Student: The target is a TIGR04076 family protein, or possibly one domain of it: MSGAGSAEGAGRHGGDVTELADLRIVVDRIEGRSVCGMSPGDWCEVTHSSRLRIPDGGHFCLYALAAALPLIPAKQRALDPGDWLAQDAEVACPDPEERLVMRIERTGTRRLPTEDLT

The starting minibinder is: NRLIEEAKEIIEYMYENSDDSFIQDYAETMEMYIDLLENDDKLSDIMRKQLEQALKASLATMREEKEQIERNQ

The two are predicted to dock like this:
Amino acid sequence: MSGAGSAEGAGRHGGDVTELADLRIVVDRIEGRSVCGMSPGDWCEVTHSSRLRIPDGGHFCLYALAAALPLIPAKQRALDPGDWLAQDAEVACPDPEERLVMRIERTGTRRLPTEDLT
Amino acid sequence: NRLIEEAKEIIEYMYENSDDSFIQDYAETMEMYIDLLENDDKLSDIMRKQLEQALKASLATMREEKEQIERNQ
Repeated sequence: MSGAGSAEGAGRHGGDVTELADLRIVVDRIEGRSVCGMSPGDWCEVTHSSRLRIPDGGHFCLYALAAALPLIPAKQRALDPGDWLAQDAEVACPDPEERLVMRIERTGTRRLPTEDLT
Repeated sequence: NRLIEEAKEIIEYMYENSDDSFIQDYAETMEMYIDLLENDDKLSDIMRKQLEQALKASLATMREEKEQIERNQ
């Protein structure tokens, strides 16, 4: 290990760190009638383990989020590239009348102090 | 685990009895929940409970879809 790595230096200086993926949950398609006003391309984002963000002036369907939410902690972990969790996942919303499918994309990684994680 | 077994049964039923692409996407979503519940050894108790709740809700929806298929003969 060289002493020049800034990410390695941060871990040594700030105590334990954990590397987590940031995720984006994107509506891929809606083949029925959306009652929540969603459109393909609408998204929300999870950063810093648990911070949910929606674009200014936007919204995201609560029920679509509920279908994706159980996968988020596992998909945020440091993962081997061959792990299926490291791949984009398509997630169907529970409402069969809407016929909404989303993708969960890993958009990058972030080093966080381990004590800040929930 | 009875929840997982019932979910697997209805998923298999749907693959065999429905050509609806959304129903198949929904079954694949349920399979992801099941795979984590069965094989992921890093789940917290809270995340395990959330997966179980999502799978239970999904199972209820798929049971209604199965009943509709059977009524339509």

Tutor: Every structure and outcome here is a model's prediction, with no binding measurements behind it.

Student: The first trial is D25V. The binder's Asp25, in helix 2, forms a salt bridge with the target's Arg29 and lies near its Glu90 and Val101. What happens?

Tutor: Predicted affinity rises, and this becomes the working design. Valine rests against the target's Glu90, Ala92 and Val101. Removing repulsion from Glu90 and adding nonpolar contact probably outweigh the lost salt bridge.

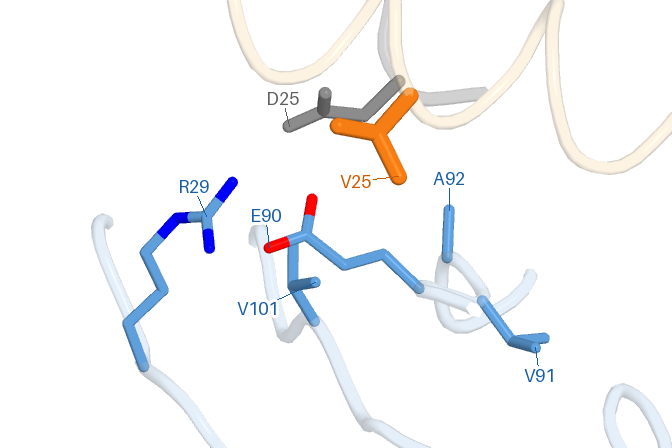
D25V near the target's Arg29, Glu90, Ala92 and Val101, with the old side chain gray, the new one orange and target residues blue. The close-ups each come from a single predicted structure, whose polar contacts are dashed; a bond that most other predictions lack is treated as absent in the text.

Student: What about T61S? The binder's Thr61, in helix 3, touches the target's Pro96.

Tutor: Predicted affinity holds steady, so threonine stays. Serine only grazes the target's Pro94, suggesting the Pro96 contact contributes little.

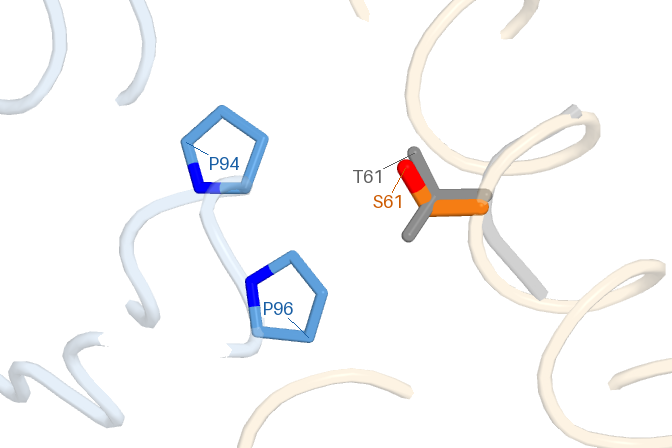
T61S beside the target's Pro94 and Pro96.

Student: Y33I replaces a helix 2 tyrosine that hydrogen-bonds to the target's Ala67 backbone and covers its Pro70 and Leu71.

Tutor: That design is much less likely to bind, by the model, and is dropped. Isoleucine scarcely reaches Leu71 and cannot make the hydrogen bond. It seems too short to substitute for the ring.

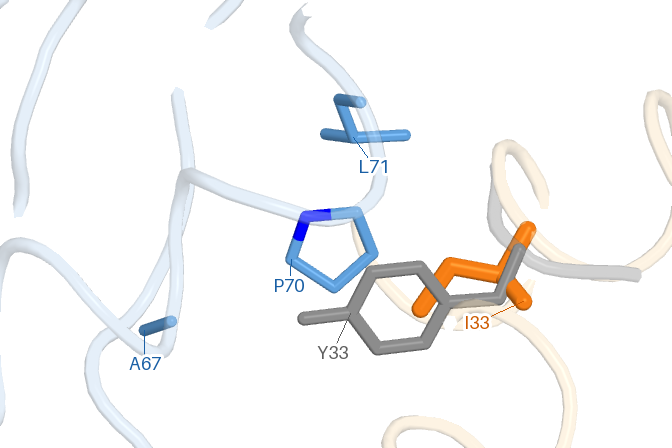
Y33I with the target's Ala67, Pro70 and Leu71.

Student: And T29V? The binder's Thr29, in helix 2, hydrogen-bonds to the target's Ala92 backbone.

Tutor: Predicted affinity falls, and we keep threonine. Valine has a similar shape and contacts the target's Val91, but lacks the hydroxyl, so the missing bond is the likely cost.

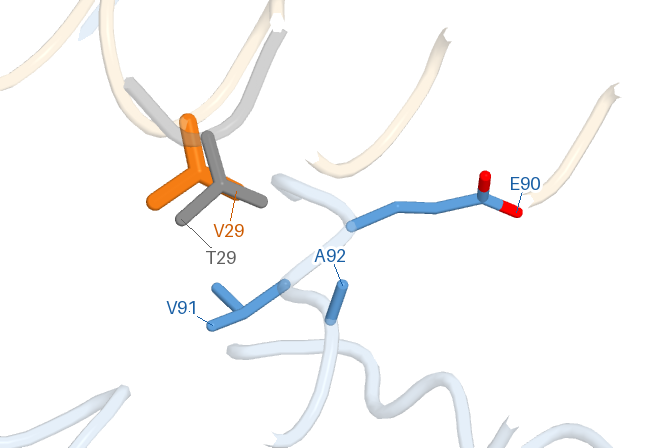
T29V near the target's Val91 and Ala92.

Student: Next come F22N and M47Y together. The binder's Phe22, in helix 2, lies against the target's Ala92, Pro96, Arg99 and Val101. Its Met47, in helix 3, meets the target's Pro73.

Tutor: Predicted affinity falls sharply, and neither is kept. Tyrosine still meets Pro73, while asparagine touches only Arg99, hydrogen-bonding to its backbone. Losing the ring's broad coverage may be responsible, though the replacements aren't separated.

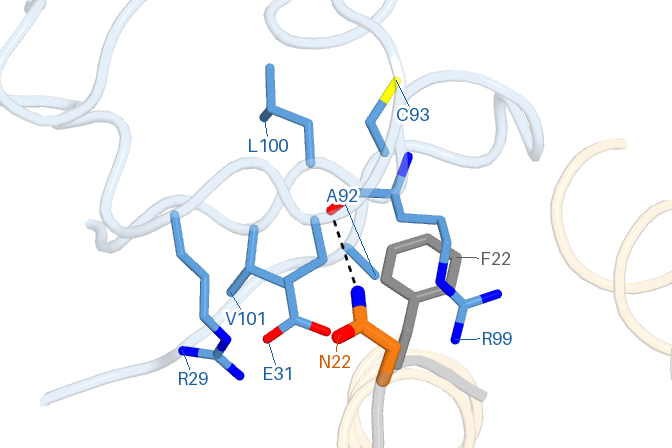
F22N among the target's Ala92, Arg99 and Val101.

Student: Suppose that same phenylalanine gets F22Q, along with L51W. The binder's Leu51, in helix 3, touches the target's Pro70.

Tutor: By the model, binding is far less likely, and both are discarded. The binder's placement is too uncertain to read contacts from. A lost ring or an oversized tryptophan could be responsible.

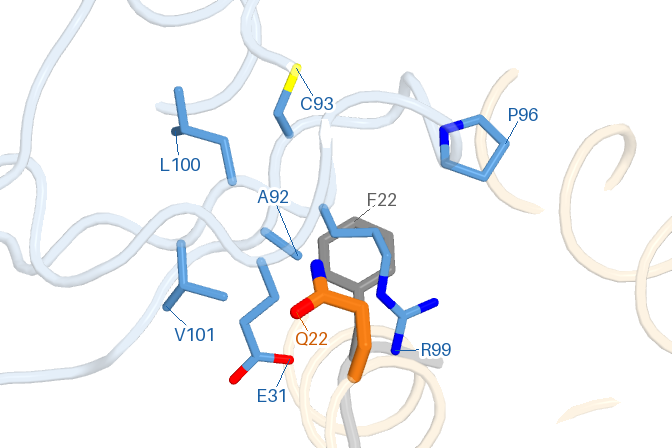
F22Q with the target's Ala92, Pro96, Arg99 and Val101.

Student: How about L36F with M47D? The binder's Leu36, in helix 2, sits among the target's Ala74, Trp84 and Leu85, and its Met47 touches the target's Pro73.

Tutor: Predicted affinity falls, so the working design stands. Aspartate retains Pro73. Phenylalanine additionally reaches the target's Leu71 and Lys75, but the binder's Met32 loses its contact with Trp84, and its Asp35 loses a hydrogen bond there. The ring may crowd its neighbors.

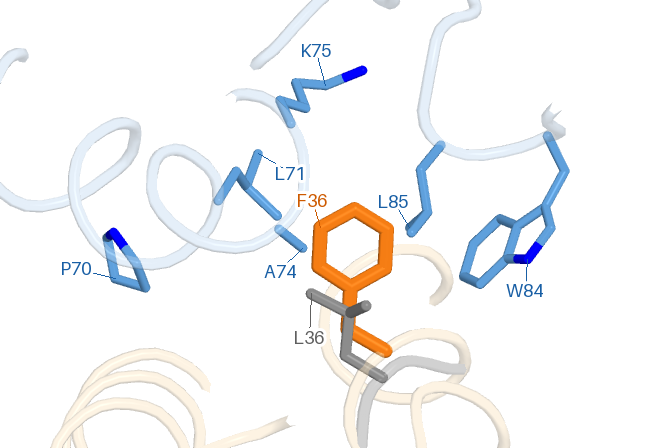
L36F among the target's Leu71, Ala74, Lys75, Trp84 and Leu85.

Student: Now M47D, next to the target's Pro73, is paired with F22W, where phenylalanine covers the target's Ala92, Pro96, Arg99 and Val101.

Tutor: This design is more likely to bind, by the model, and both replacements carry forward. Trp22 trades Val101 for the target's Pro94 and hydrogen-bonds to its Cys93 backbone, while Trp22's own backbone bonds to the target's Glu31. The binder's Ser21 gains bonds to the target's Arg29 and Glu31, and Asp47 still touches Pro73. A larger ring with a hydrogen-bond donor plausibly suits this loop, but neither replacement is isolated.

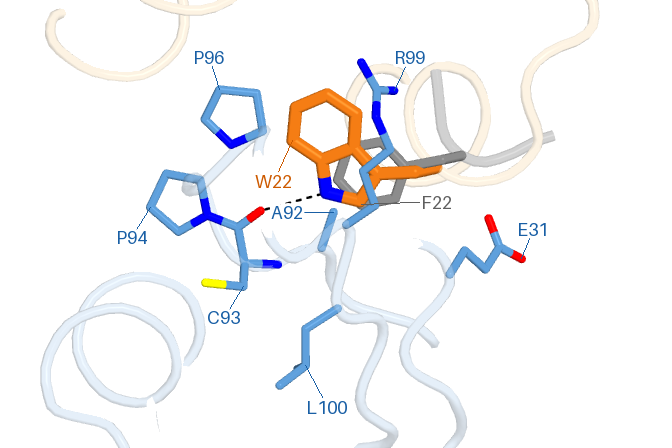
F22W with the target's Glu31, Cys93, Pro94, Pro96 and Arg99.

Student: What of S21I plus A54D? The binder's Ser21, in helix 2, makes those two bonds, and its Ala54, in helix 3, contacts the target's Pro70.

Tutor: There is a large fall in predicted affinity, so both are rejected. Isoleucine merely brushes the target's Arg29, and the binder's Trp22 loses its bond to the target's Glu31. Asp54 puts a charge against nonpolar Pro70. Either mismatch could matter.

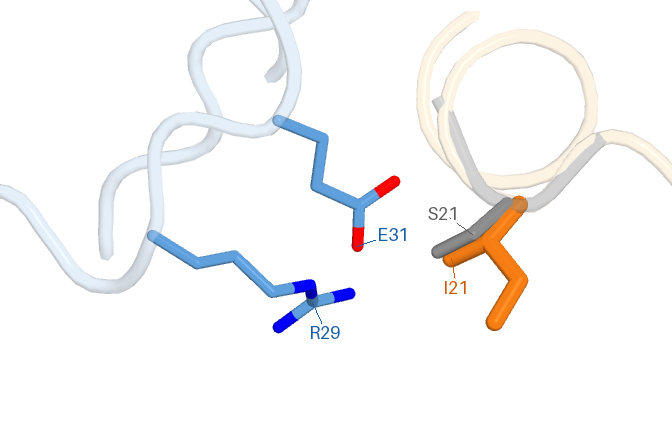
S21I beside the target's Arg29 and Glu31.

Student: A57T changes a helix 3 alanine that has no consistent contact with the target.

Tutor: Predicted affinity is essentially unchanged, and alanine stays. Threonine finds no lasting partner either, which probably explains it.

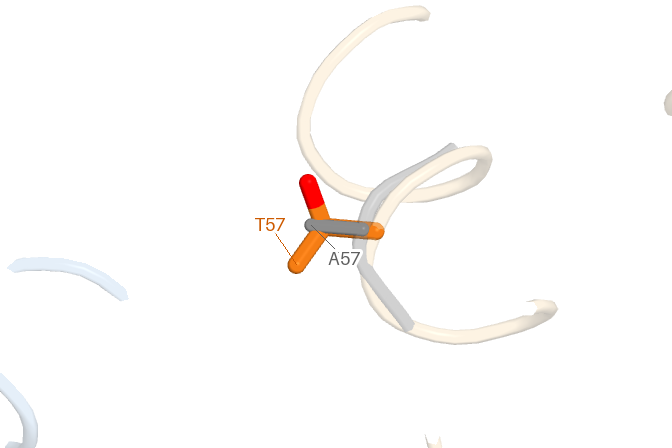
A57T, with no target residue near enough to draw.

Student: Then there are D40E and L43N, in the binder's loop after helix 2. Asp40 forms a salt bridge with the target's Arg77, which Leu43 only skims.

Tutor: The model makes this one less likely to bind, so it is set aside. Glutamate preserves the bridge, but asparagine has no stable contact, and the binder's Lys42 leaves Arg77. The loop may shift, though the contacts don't settle the cause.

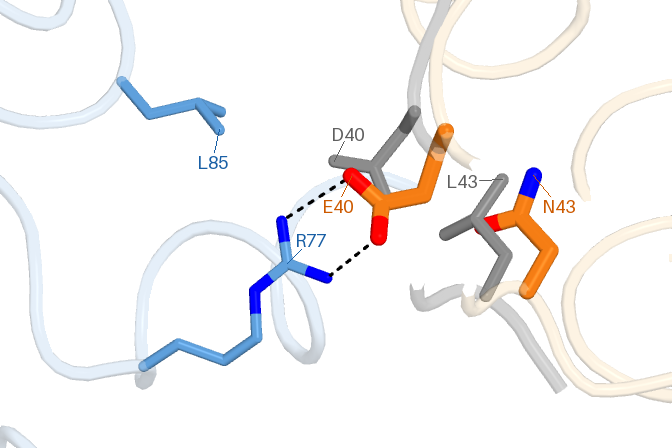
D40E and L43N near the target's Arg77 and Leu85.

Student: What about T29S with D47E? The binder's Thr29 touches the target's Val91 and bonds to its Ala92 backbone, while the binder's Asp47 meets the target's Pro73.

Tutor: Predicted affinity falls, and neither stays. Glutamate keeps Pro73, but serine makes only faint contacts and loses the bond despite its hydroxyl. Taken with the valine trial, this suggests the position needs both threonine's methyl and its hydroxyl, although D47E could contribute.

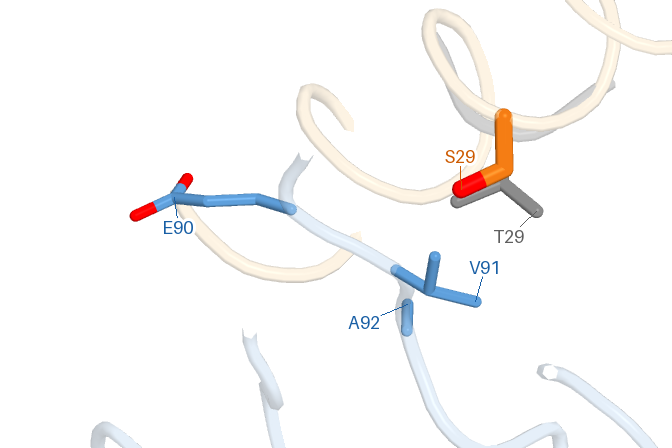
T29S beside the target's Glu90, Val91 and Ala92.

Student: And L36F alone, replacing the leucine among the target's Ala74, Trp84 and Leu85?

Tutor: Binding becomes much less likely, by the model, so leucine remains. Phenylalanine again touches more of the target, and again the binder's Met32 and Asp35 lose interactions with Trp84. This time the replacement is isolated, and excess bulk is the likely explanation.

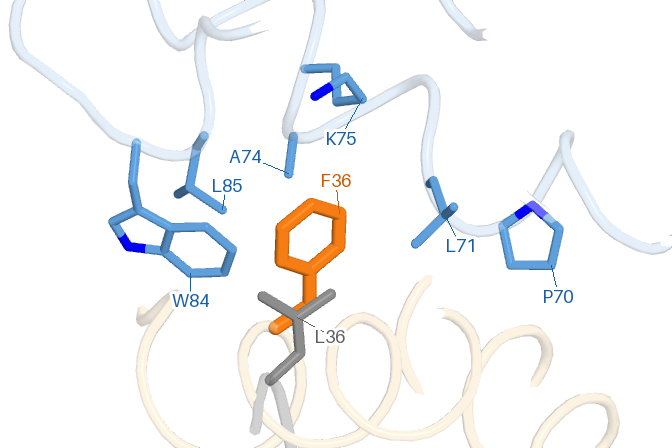
L36F with the target's Leu71, Ala74, Trp84 and Leu85.

Student: L43Y replaces the loop leucine that lightly touches the target's Arg77.

Tutor: Predicted affinity falls steeply, and tyrosine is not kept. It reaches the target's Ala74, Leu79 and Leu85 and hydrogen-bonds to its Asp83. However, the binder's Leu36 leaves Ala74, and its Asp45 replaces Asp40 as Arg77's partner. Accommodating the ring apparently rearranges the interface unfavorably.

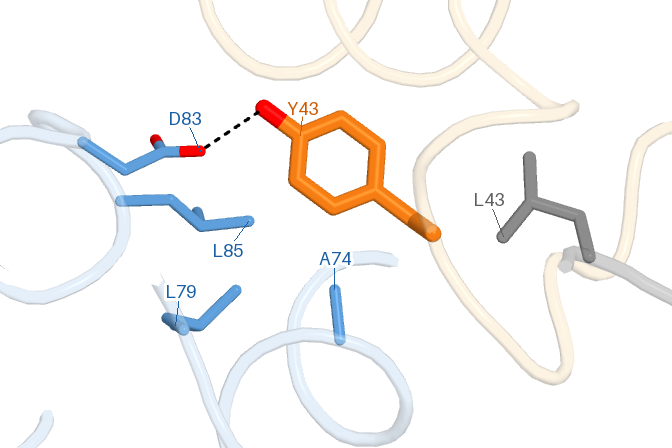
L43Y with the target's Ala74, Leu79, Asp83 and Leu85, the old binder overlaid on the new pose.

Student: How do Y33E and L36M fare? The binder's Tyr33 engages the target's Ala67, Pro70 and Leu71, and its Leu36 the target's Ala74, Trp84 and Leu85.

Tutor: The pair is far less likely to bind, by the model, and is dropped. Glutamate hardly contacts Leu71, while methionine swaps Leu85 for Leu71. A charge replacing the ring on a nonpolar patch is a plausible cause, but methionine may share it.

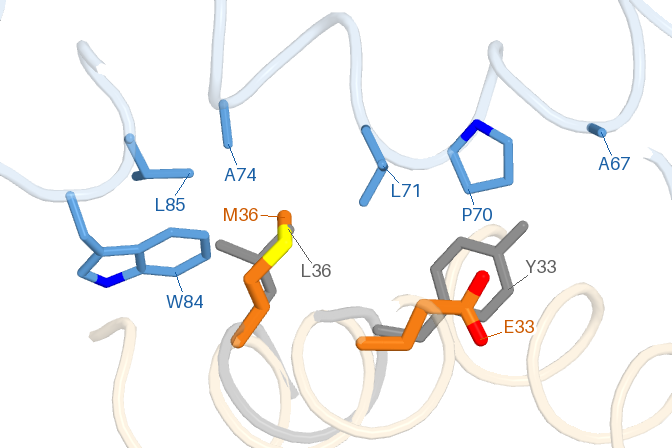
Y33E and L36M with the target's Ala67, Pro70, Leu71, Ala74, Trp84 and Leu85.

Student: Next are L43I and Q50M. The binder's Leu43 grazes the target's Arg77, and its Gln50, in helix 3, grazes the target's Pro70.

Tutor: Predicted affinity stays about level, as the working design is retained. Isoleucine remains peripheral, and methionine sits more firmly on Pro70, seemingly too small a gain to register.

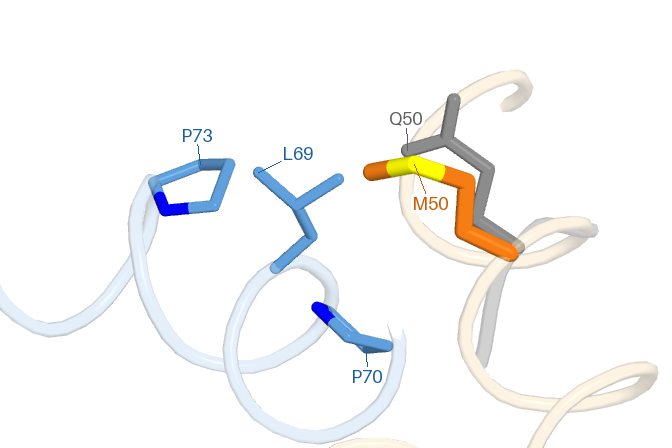
Q50M near the target's Leu69, Pro70 and Pro73.

Student: What if that glutamine gets Q50L, together with Y26L? The binder's Tyr26, in helix 2, lies against the target's Ala92 and Pro94.

Tutor: Predicted affinity rises, and both enter the working design. Leu26 keeps the tyrosine's partners, and Leu50 contacts the target's Leu69 as well as Pro70. The binder's Thr61 now bonds to the Pro94 backbone and touches the target's Pro96. A closer nonpolar fit could explain the gain, but the credit can't be divided.

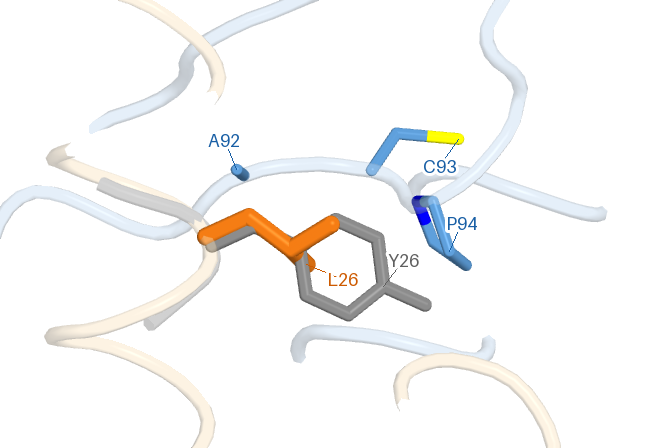
Y26L beside the target's Ala92, Cys93 and Pro94.

Student: Consider D40E with K42L. In the binder's loop, Asp40 bridges to the target's Arg77, and Lys42 leans against it.

Tutor: Binding is about equally likely, by the model, so neither is adopted. Both new residues lack lasting target contacts, suggesting that these Arg77 interactions are dispensable.

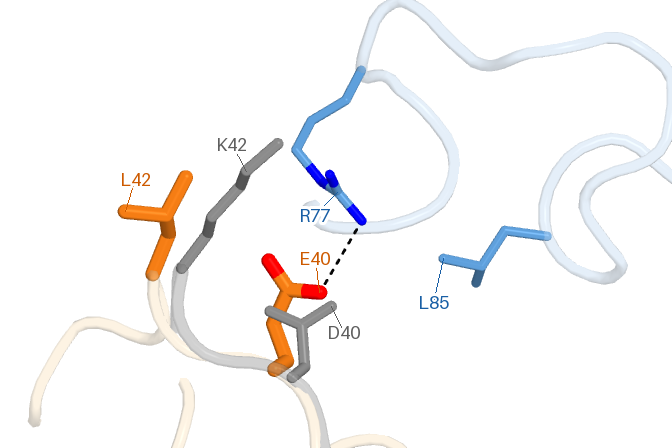
D40E and K42L near the target's Arg77 and Leu85.

Student: And S21D with Y33F? The binder's Ser21 bonds to the target's Arg29 and Glu31. Its Tyr33 bonds to the target's Ala67 backbone and touches Leu71.

Tutor: Predicted affinity barely moves, and the working design stands. Aspartate forms a salt bridge with Arg29 but sits near negative Glu31, effects that may cancel. Phenylalanine covers the target's Pro70 and Leu71 without the hydrogen bond. Given the isoleucine and glutamate trials, the ring appears more important than the hydroxyl.

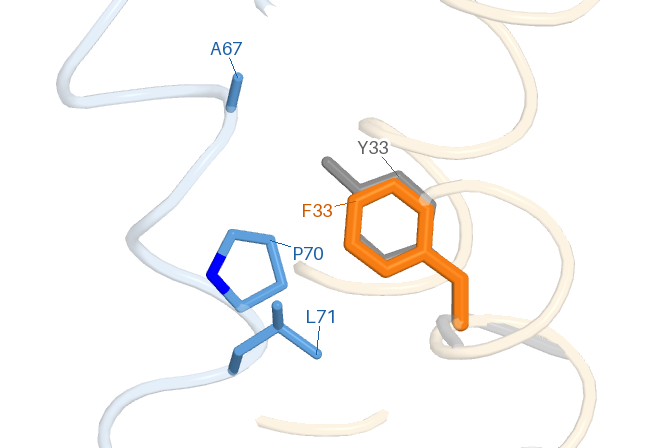
Y33F with the target's Ala67, Pro70 and Leu71.

Student: Which design is best overall?

Tutor: The one carrying F22W, D25V, Y26L, M47D and Q50L. Its predicted affinity is far above the starting design's, and its interface is modelled confidently: NRLIEEAKEIIEYMYENSDDSWIQVLAETMEMYIDLLENDDKLSDIDRKLLEQALKASLATMREEKEQIERNQ

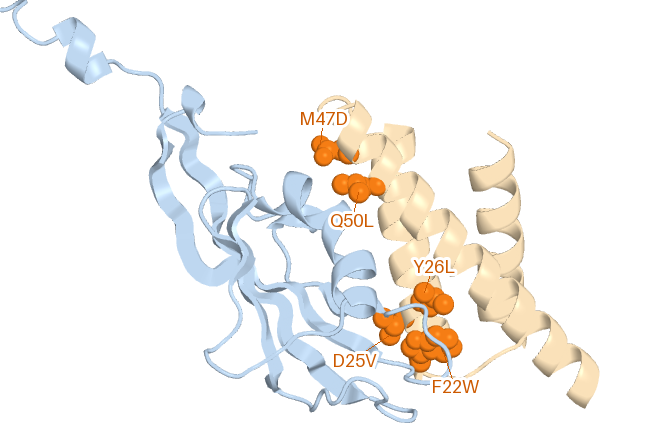
The final complex, with the target pale blue, the binder pale orange and side chains differing from the start as orange spheres.

Student: So what does this target want from a binder?

Tutor: The predictions favor an interface carried mainly by helix 2. Along the target's stretch from Glu90 to Val101, they favor a large aromatic at binder position 22, valine at 25 and threonine at 29 to bond with the backbone. Leucine is enough at 26, and a small polar residue suits 21.

On the target's helical patch, they favor an aromatic at binder position 33 over Leu71, and leucine at 36, leaving room for the binder's Met32 and Asp35 to engage Trp84. Leucines at 50 and 51 cover the target's Pro70, though support for Leu50, like that for Trp22 and Leu26, comes from paired replacements.

The predictions disfavor losing the ring at 22 or 33, replacing Thr29, or adding a ring at 36 or 43. Extra contacts seem to help only when the neighboring ones are largely preserved.